The target is a ferritin-like domain-containing protein from bacteria, and the binder is a 71-residue minibinder.

Target sequence: MKSMEDLFLHGLQDIYMAEKRILQNLPKMAKKVQTSELKQALERHQTETQQQVQRLEEVFKMIGQKPKGIECKAIDGIIGEAQDMMQEIEDEDVRDAAILADAQAVEHYEITRYGTLTAWAKELGHDDAAALLHQTLEEEKRTDEMLSKMAKQKVNKAAA
Starting binder sequence: QRATKAERKAAREEAKGLSEDEIKRLAKLAGVDDVQLILFIVAVFRVYPDDVDEELEEEVAQFMLKVRRAQ

The predicted pose of the binder on its target:
Amino acid sequence: MKSMEDLFLHGLQDIYMAEKRILQNLPKMAKKVQTSELKQALERHQTETQQQVQRLEEVFKMIGQKPKGIECKAIDGIIGEAQDMMQEIEDEDVRDAAILADAQAVEHYEITRYGTLTAWAKELGHDDAAALLHQTLEEEKRTDEMLSKMAKQKVNKAAA
Amino acid sequence: QRATKAERKAAREEAKGLSEDEIKRLAKLAGVDDVQLILFIVAVFRVYPDDVDEELEEEVAQFMLKVRRAQ
């Protein structure tokens, strides 16, 4: 890599793989969740994430690149820890609290990446791509805010 | 009973050929409680065809088995 354009492309390829890994993980989380509101939130987010993958494919097209993912070690680590906790925790209420926390870790990774990609796209003059990336950033922020509220009001209280 | 690799692949390909409405109808016939899980997994197979997750594939294989037994 020699340029900010190269770094931007690398970042897009990284988050593209991350979104696909998240798509594979969301059904596994939803299957283990007992709290109906949390299950519904994960299912809604599954639909949003499918749309976000398609939106990334539009971003690749805008910059003249074919959609391609590269290994995202960060998301693989977050997902791996989430899967370990889901297997290790026997108490349903405690497991729901752990799943919610894991979902938020994923959201914050996405918020970090989409915030950075949006800023880089703007600096590079890719304004149409920046608008799409910003849309996803706002969606991830709303999901995180909802999960925080649910944790405080229901899920963590039920586990305590 | 865990499905074989061949059975998982066949179930995945069969499920990918079903519409959302067909999956809902088959789930109702087979008494499957969580049809939404199956719909999401099939959607993942369509988005991510090159890196198939074995655990998701097993879920669909078990779904298709329940459908067959309900006929």
């Amino acid at each position: 890599m020699k340029s900010m354009e190269d770094l931007f492309l690398h970042g897009l390829q990284d988050i593209y793989m991350a979104e696909k890994r998240i798509l594979q993980n969301l059904p596994k989380m939803a299957k283990k969740v007992q709290t109906s509101e949390l299950k519904q939130a994960l299912e809604r987010h599954q639909t949003e994430t499918q749309q976000q993958v398609q939106r990334l494919e539009e971003v690749f097209k805008m910059i003249g690149q074919k959609p391609k993912g590269i290994e995202c070690k960060a998301i693989d680590g977050i997902i791996g820890e989430a899967q370990d906790m889901m297997q290790e925790i026997e108490d349903e209420d405690v497991r729901d609290a752990a799943i919610l926390a894991d979902a938020q870790a994923v959201e914050h990774y996405e918020i970090t990446r989409y915030g950075t990609l949006t800023a880089w796209a703007k600096e590079l003059g890719h304004d149409d791509a920046a608008a799409l990336l910003h849309q996803t950033l706002e969606e991830e922020k709303r999901t995180d805010e909802m999960l925080s509220k649910m944790a405080k009001q229901k899920v963590n209280k039920a586990a305590a | 009973q865990r499905a074989t690799k061949a059975e998982r692949k066949a179930a995945r390909e069969e499920a990918k050929g079903l519409s959302e409405d067909e999956i809902k109808r088959l789930a109702k016939l087979a008494g499957v409680d969580d049809v939404q899980l199956i719909l999401f997994i099939v959607a993942v197979f369509r988005v991510y065809p090159d890196d198939v997750d074995e655990e998701l594939e097993e879920e669909v294989a078990q779904f298709m088995l329940k459908v067959r037994r309900a006929q």

Every structure and every outcome below is a model prediction rather than a measurement, so real binding could turn out differently.

## E55R

The starting design is the first parent sequence. Its E55 sits on helix 4, against the target's K28. What happens to predicted binding when the acid becomes a longer, basic arginine?

Result: E55R is predicted to weaken binding greatly, so the parent sequence stays as it is. In the parent, E55 packs against the target's K28 and forms a salt bridge with it. The model finds no reliable placement for R55, so its new contacts can't be read. A likely reason is charge: arginine replaces an attraction to K28 with a repulsion.

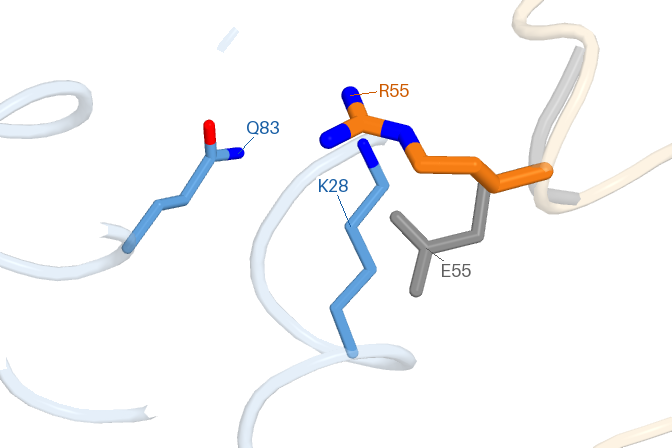
E55R laid onto the earlier design's pose, with the old side chain in gray, the new one in orange, and the target's K28 and Q83 in blue. Dashes in these pictures mark polar contacts in a single prediction; a bond that most other predictions lack is treated as absent in the text.

## L37F

L37 is on the binder's helix 3, facing the target's P27 and K31. Does a flat aromatic ring serve better or worse here than leucine's branched chain?

Result: this mutation is predicted to strengthen binding, and L37F joins the parent sequence. F37 packs against the same two target residues, P27 and K31, as L37 did. Elsewhere, the binder's E59 loses both its packing and its salt bridge with K31, yet the variant still comes out ahead. The larger aromatic face probably covers the proline and the lysine's carbon chain more fully.

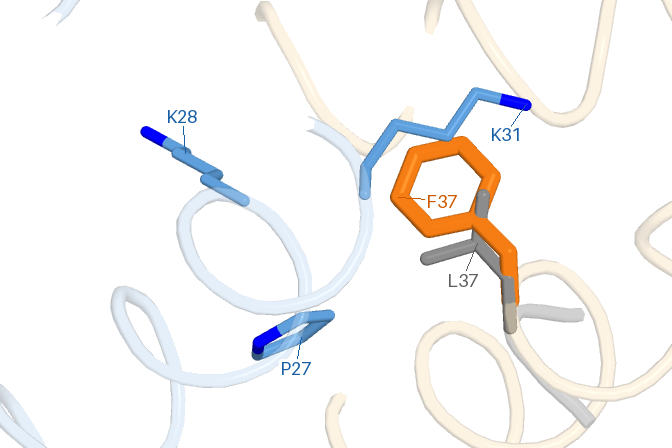
L37F, shown with the target's P27, K28 and K31.

## F40S/Y48V

Two mutations arrive together. F40, on helix 3, becomes a small polar serine, and Y48, in the loop that follows, becomes valine. How does the pair fare?

Result: the pair is predicted to strengthen binding, and both mutations are kept. F40 packs against the target's P27, E43 and Q46; S40 keeps only P27 but gains a hydrogen bond from its backbone to Q46. Y48 touches K20 and Q24, while V48 touches K20 alone. Nearby, V47 now also packs on the target's Q50, and the backbone hydrogen bond to Q24 passes from D51 to D53. Serine may suit the polar surroundings of E43 and Q46 better than a ring does, but this variant can't show which mutation helps.

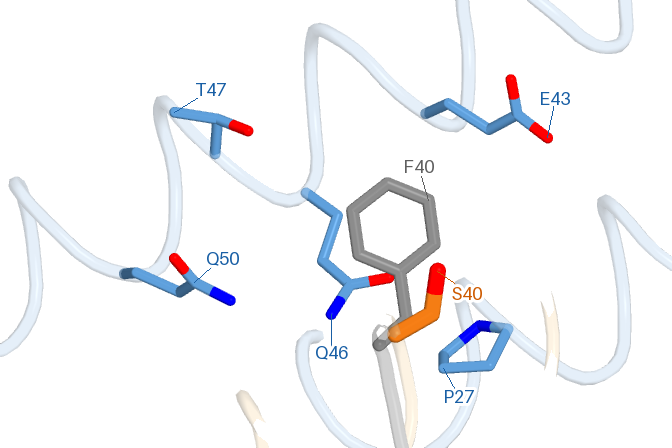
F40S, shown with the target's P27, E43, Q46, T47 and Q50.

## F37D

Return to position 37, now phenylalanine in the parent sequence. The target's K31 is one of its neighbors. Could an aspartate, with a charge opposite to lysine's, take the ring's place?

Result: F37D is predicted to weaken binding greatly, and F37 stays. The packing on P27 and K31 disappears, and D37 makes no salt bridge; instead its negative charge lies close to the target's E43. The binder's E59 picks up a salt bridge with K31, but D34 loses its own. The probable reason is that a short charged group can't replace a large nonpolar surface, least of all near another acid.

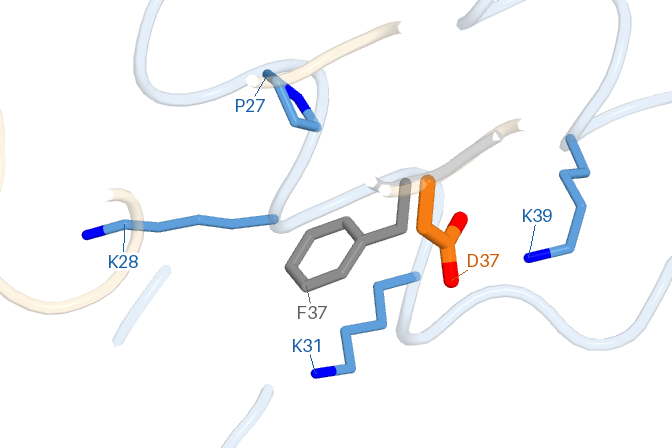
F37D, shown with the target's P27, K28, K31 and K39.

## D34W

D34 lies in the loop before helix 3, where it pairs with the target's K31. Would a large aromatic tryptophan do more at this edge than a small acid?

Result: the prediction is weaker binding, so D34 remains. The salt bridge with K31 is lost, and W34 finds no lasting contact with the target in its place. S40 gains a hydrogen bond to the target's Q46, which evidently doesn't make up the difference. The loss of a favorable charge pair, with nothing gained from the added bulk, is a reasonable explanation.

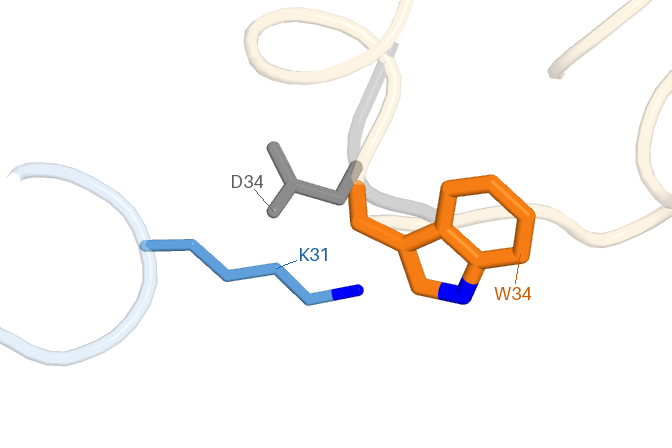
D34W, shown with the target's K31.

## D53E/L56R

This variant changes two neighbors of the target's Q24 and K28. D53, in the loop before helix 4, becomes the longer acid glutamate, and L56, on helix 4, becomes arginine. Does the site accept both?

Result: together they are predicted to weaken binding greatly, and neither is kept. In the parent, D53 packs on Q24, bonds to it through its backbone and forms a salt bridge with K28, while L56 packs on both residues. The model places neither new side chain reliably. Arginine's positive charge near K28 is a plausible source of trouble, but the pair leaves each mutation's share unknown.

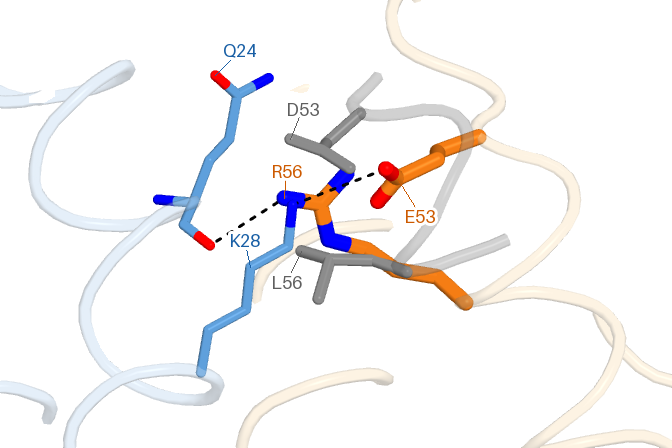
L56R and D53E, shown with the target's Q24 and K28.

## L56K

Now L56 changes alone, to lysine, with D53 left in place. Can a long, flexible, positively charged chain stand in for leucine beside the target's Q24 and K28?

Result: L56K is predicted to weaken binding greatly, and the parent sequence is unchanged. L56 packs on Q24 and K28, whereas K56 has no placement the model can trust. Here the cause does lie at position 56. Lysine probably brings a like charge toward K28 while giving up a compact nonpolar contact.

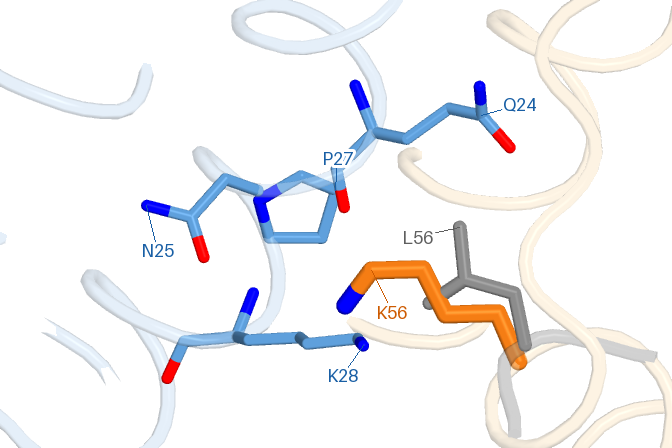
L56K laid onto the earlier design's pose, shown with the target's Q24, N25, P27 and K28.

## A43I/V47G

Two helix 3 positions change in opposite directions: A43 grows to isoleucine, and V47 shrinks to glycine. Can bulk at one position pay for its loss at the other?

Result: binding is predicted to weaken, so both original residues stay. A43 makes only slight contact with the target's Q46 and Q50, and I43 packs on them properly. V47, though, packs on the target's L23, Q50 and V53, and G47 hardly reaches any of them. The likeliest reading is that the new contact with two polar glutamines doesn't repay the lost nonpolar packing, though the two effects are not separated.

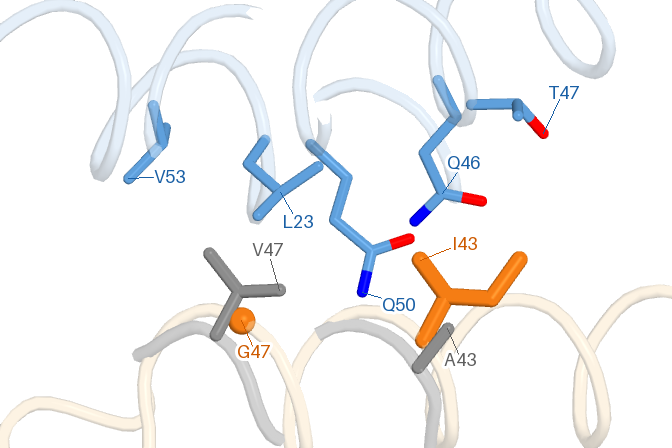
V47G and A43I, shown with the target's L23, Q46, T47, Q50 and V53.

## R46Q

The binder's R46 is on helix 3 but has no lasting contact with the target. If it becomes a neutral glutamine, should the prediction move at all?

Result: R46Q is predicted to strengthen binding, and it enters the parent sequence. The binder's Q46 makes no lasting contact either, so direct contacts don't explain the gain. The one recorded change is that V44 now also packs on the target's P27. Removing a positive charge from a binder that faces several target lysines may help at a distance, but that is only a tentative inference.

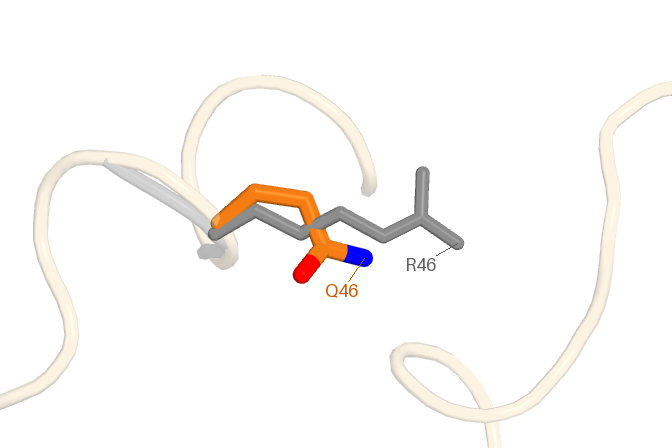
R46Q, with no target residue close enough to be drawn.

## F37L

With the other mutations now in place, F37 is changed back to leucine. Is the ring still worth having in this newer background?

Result: F37L is predicted to weaken binding, so phenylalanine stays. L37 still packs on the target's P27 and K31. Around it, D53 gains packing on K28 and E59 gains a salt bridge with K31, while D34 loses its salt bridge with K31 and V44 loses its contact with P27. As with L37F, the same two neighbors are touched either way, which suggests that the size and aromatic character of the side chain matter more than which residues it reaches.

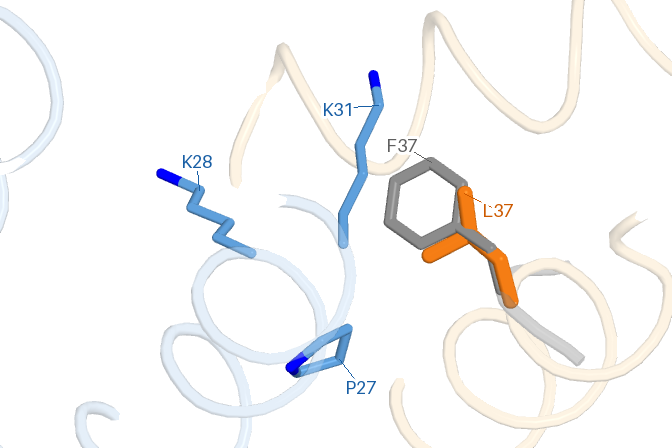
F37L, shown with the target's P27, K28 and K31.

## V44L

V44 sits mid-interface on helix 3, packed on the target's L23, Q24 and P27. Leucine is also nonpolar and only one carbon larger. Does the extra reach help?

Result: V44L is predicted to weaken binding greatly, and valine is retained. L44 keeps L23 and Q24 but loses P27. The disturbance spreads: S40 also loses P27, and E55 no longer packs on K28, despite new hydrogen bonds from S40 to the target's Q46 and from the backbone of D51 to Q24. The extra bulk probably doesn't fit this close-packed spot.

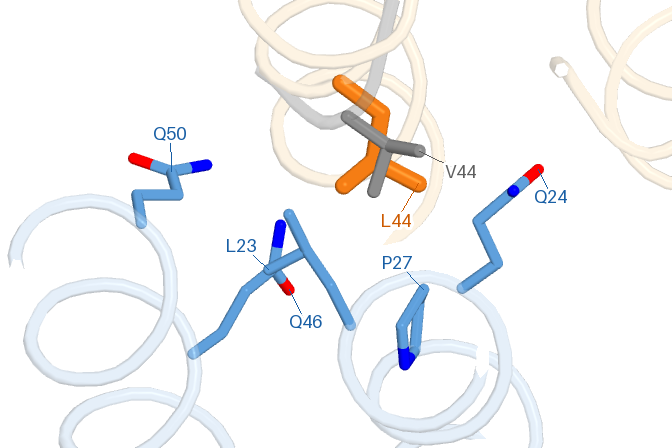
V44L, shown with the target's L23, Q24, P27, Q46 and Q50.

## L65F

L65 is on helix 4 and has no lasting contact with the target. What does a larger aromatic side chain do there?

Result: predicted binding stays about the same, and the parent sequence keeps L65. F65 makes no lasting contact either, so nothing at the interface gives a reason to expect a shift.

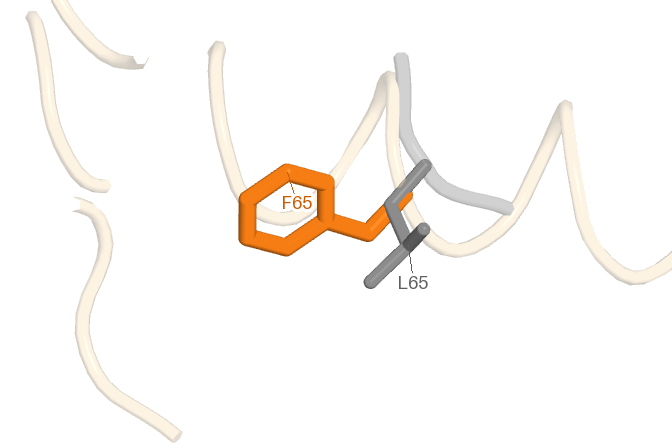
L65F, with no target residue close enough to be drawn.

## E55A

E55 packs on the target's K28 and forms a salt bridge with it. Alanine removes the charge and most of the side chain. How much does the prediction depend on them?

Result: hardly at all; E55A is predicted to leave binding about level, and E55 is retained. A55 only grazes K28. In this background, then, the salt bridge seems to add little. That makes it more likely that E55R suffers from what arginine brings than from the loss of glutamate.

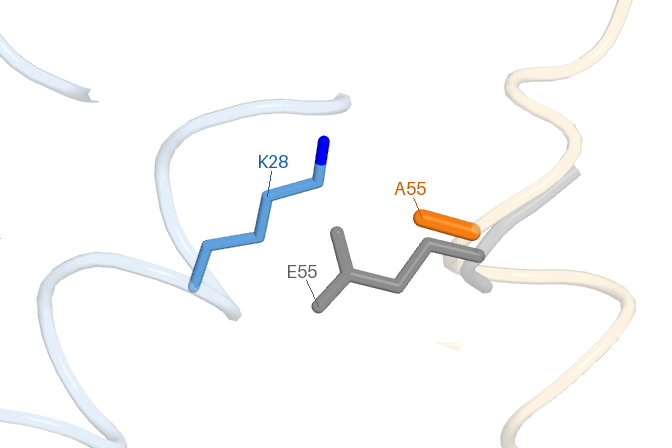
E55A, shown with the target's K28.

## E55P

Proline is another uncharged replacement for E55, but it restricts the backbone and can't supply the usual helix hydrogen bond. Does helix 4 accept it?

Result: E55P is predicted to weaken binding, and the parent sequence stands. P55, like A55, only grazes the target's K28, and the backbone of D51 gains a hydrogen bond to Q24. Since alanine loses the same contacts without a predicted penalty, the likely problem is proline's effect on the helix.

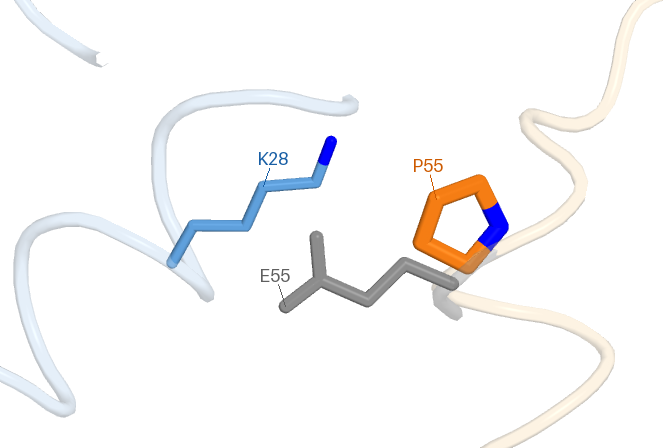
E55P, shown with the target's K28.

## P49D

P49 is in the loop between helices 3 and 4, out of lasting contact with the target. What follows from exchanging it for a flexible, negatively charged aspartate?

Result: P49D is predicted to strengthen binding and is carried forward. D49 touches the target no more than P49 does, so the contacts don't explain the improvement. An added negative charge may favor approach to a lysine-rich site, though a change in the loop itself is equally possible.

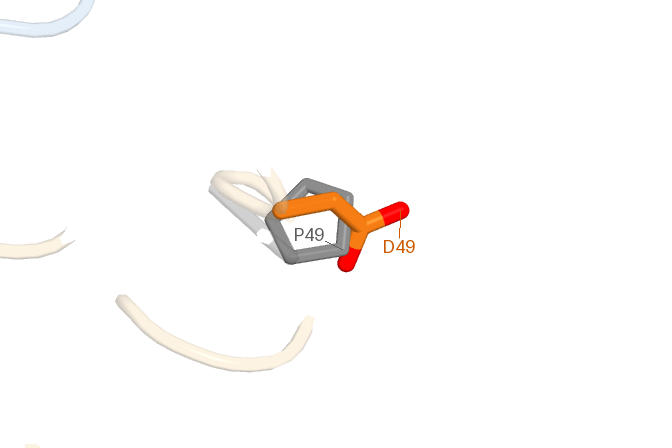
P49D, with no target residue close enough to be drawn.

## S40F

Position 40 now holds serine, which arrived alongside Y48V. Restoring phenylalanine while V48 stays tests this position alone. Which residue does the prediction prefer?

Result: S40F is predicted to weaken binding greatly, so serine stays. F40 actually touches more of the target, packing on P27, E43 and Q46, and it keeps the backbone hydrogen bond to Q46. A43 even gains a backbone hydrogen bond to Q50, while Q36 loses its packing on E43. More contact is not better here; the ring is probably too bulky for the spot.

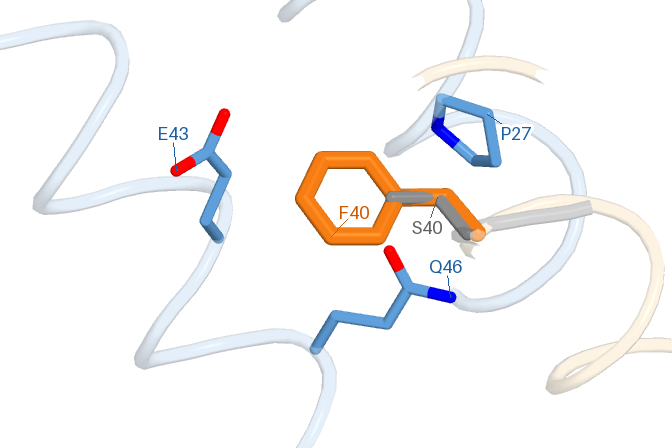
S40F, shown with the target's P27, E43 and Q46.

## S40T

Threonine keeps serine's hydroxyl and adds one methyl group. Is that small step tolerated at position 40?

Result: no; S40T is also predicted to weaken binding greatly, and S40 remains. T40 packs on the target's P27 and Q46 but loses the backbone hydrogen bond to Q46. Q36 no longer packs on E43, nor V44 on P27. Taken with S40F, this suggests that small size is what matters at this position.

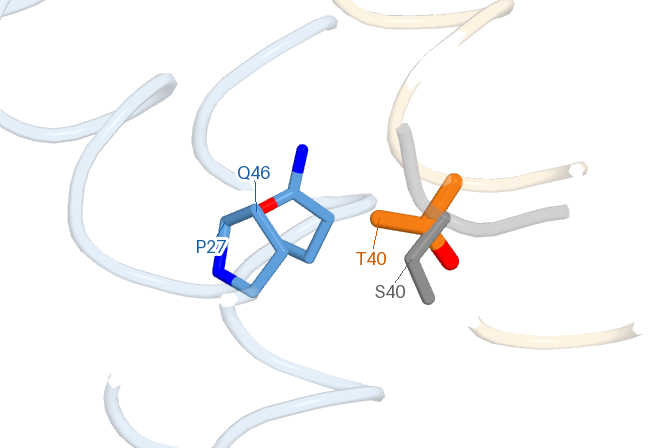
S40T, shown with the target's P27 and Q46.

## L56A

L56 packs on the target's Q24 and K28. Alanine is nonpolar too, but much shorter. Is nonpolar character enough without the reach?

Result: L56A is predicted to weaken binding, and leucine stays. A56 has no lasting contact with the target; D53 also stops packing on Q24, and E55 on K28. The simplest inference is that alanine is too small to fill leucine's place. The predicted loss is smaller than with L56K, which fits the idea that a positive charge here does additional harm.

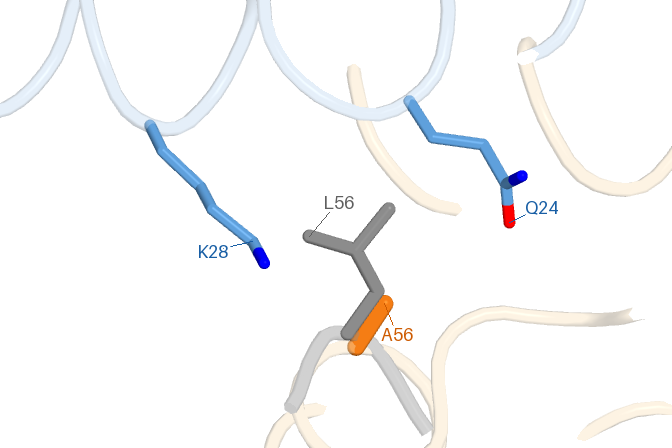
L56A, shown with the target's Q24 and K28.

## The resulting design

The best design carries L37F/F40S/Y48V/R46Q/P49D, and its predicted binding is far stronger than that of the starting design.

Final binder sequence: QRATKAERKAAREEAKGLSEDEIKRLAKLAGVDDVQFILSIVAVFQVVDDDVDEELEEEVAQFMLKVRRAQ

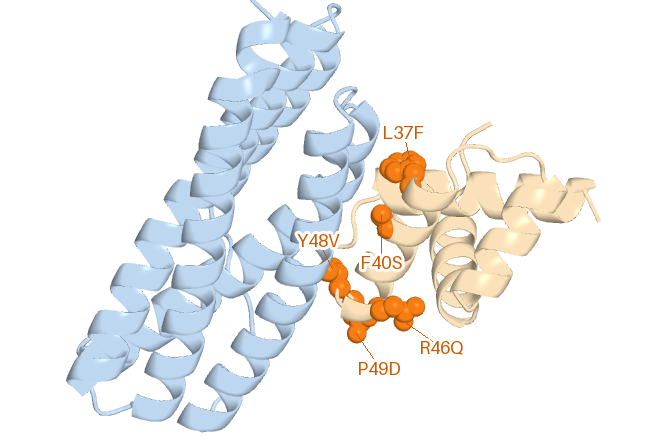
The whole final complex, with the target in pale blue, the binder in pale orange, and the side chains that differ from the start as orange spheres.

## What this target wants from a binder

The predictions favor a helix 3 that is nonpolar but closely fitted. Position 37 calls for phenylalanine against the target's P27 and K31: leucine is weaker and aspartate much weaker. Position 40 calls for serine, since both threonine and phenylalanine are heavily penalized. Position 44 calls for valine rather than leucine. V47 packs on L23, Q50 and V53 and is probably worth keeping, although its only test was shared with A43I.

On helix 4, position 56 calls for leucine over Q24 and K28; alanine falls short, and lysine is worse. Acids suit the edge near the target's lysines. D34 pairs with K31 and outperforms tryptophan. D53 pairs with K28, but its value is untested on its own. E55 can become alanine at little predicted cost, but not arginine or proline.

Avoid positive charge near K28, extra bulk at positions 40 and 44, and proline at position 55. Residues without direct contact still matter: R46Q and P49D both help in the predictions for reasons the contacts don't show. V48 came in with F40S, so its own contribution remains unknown.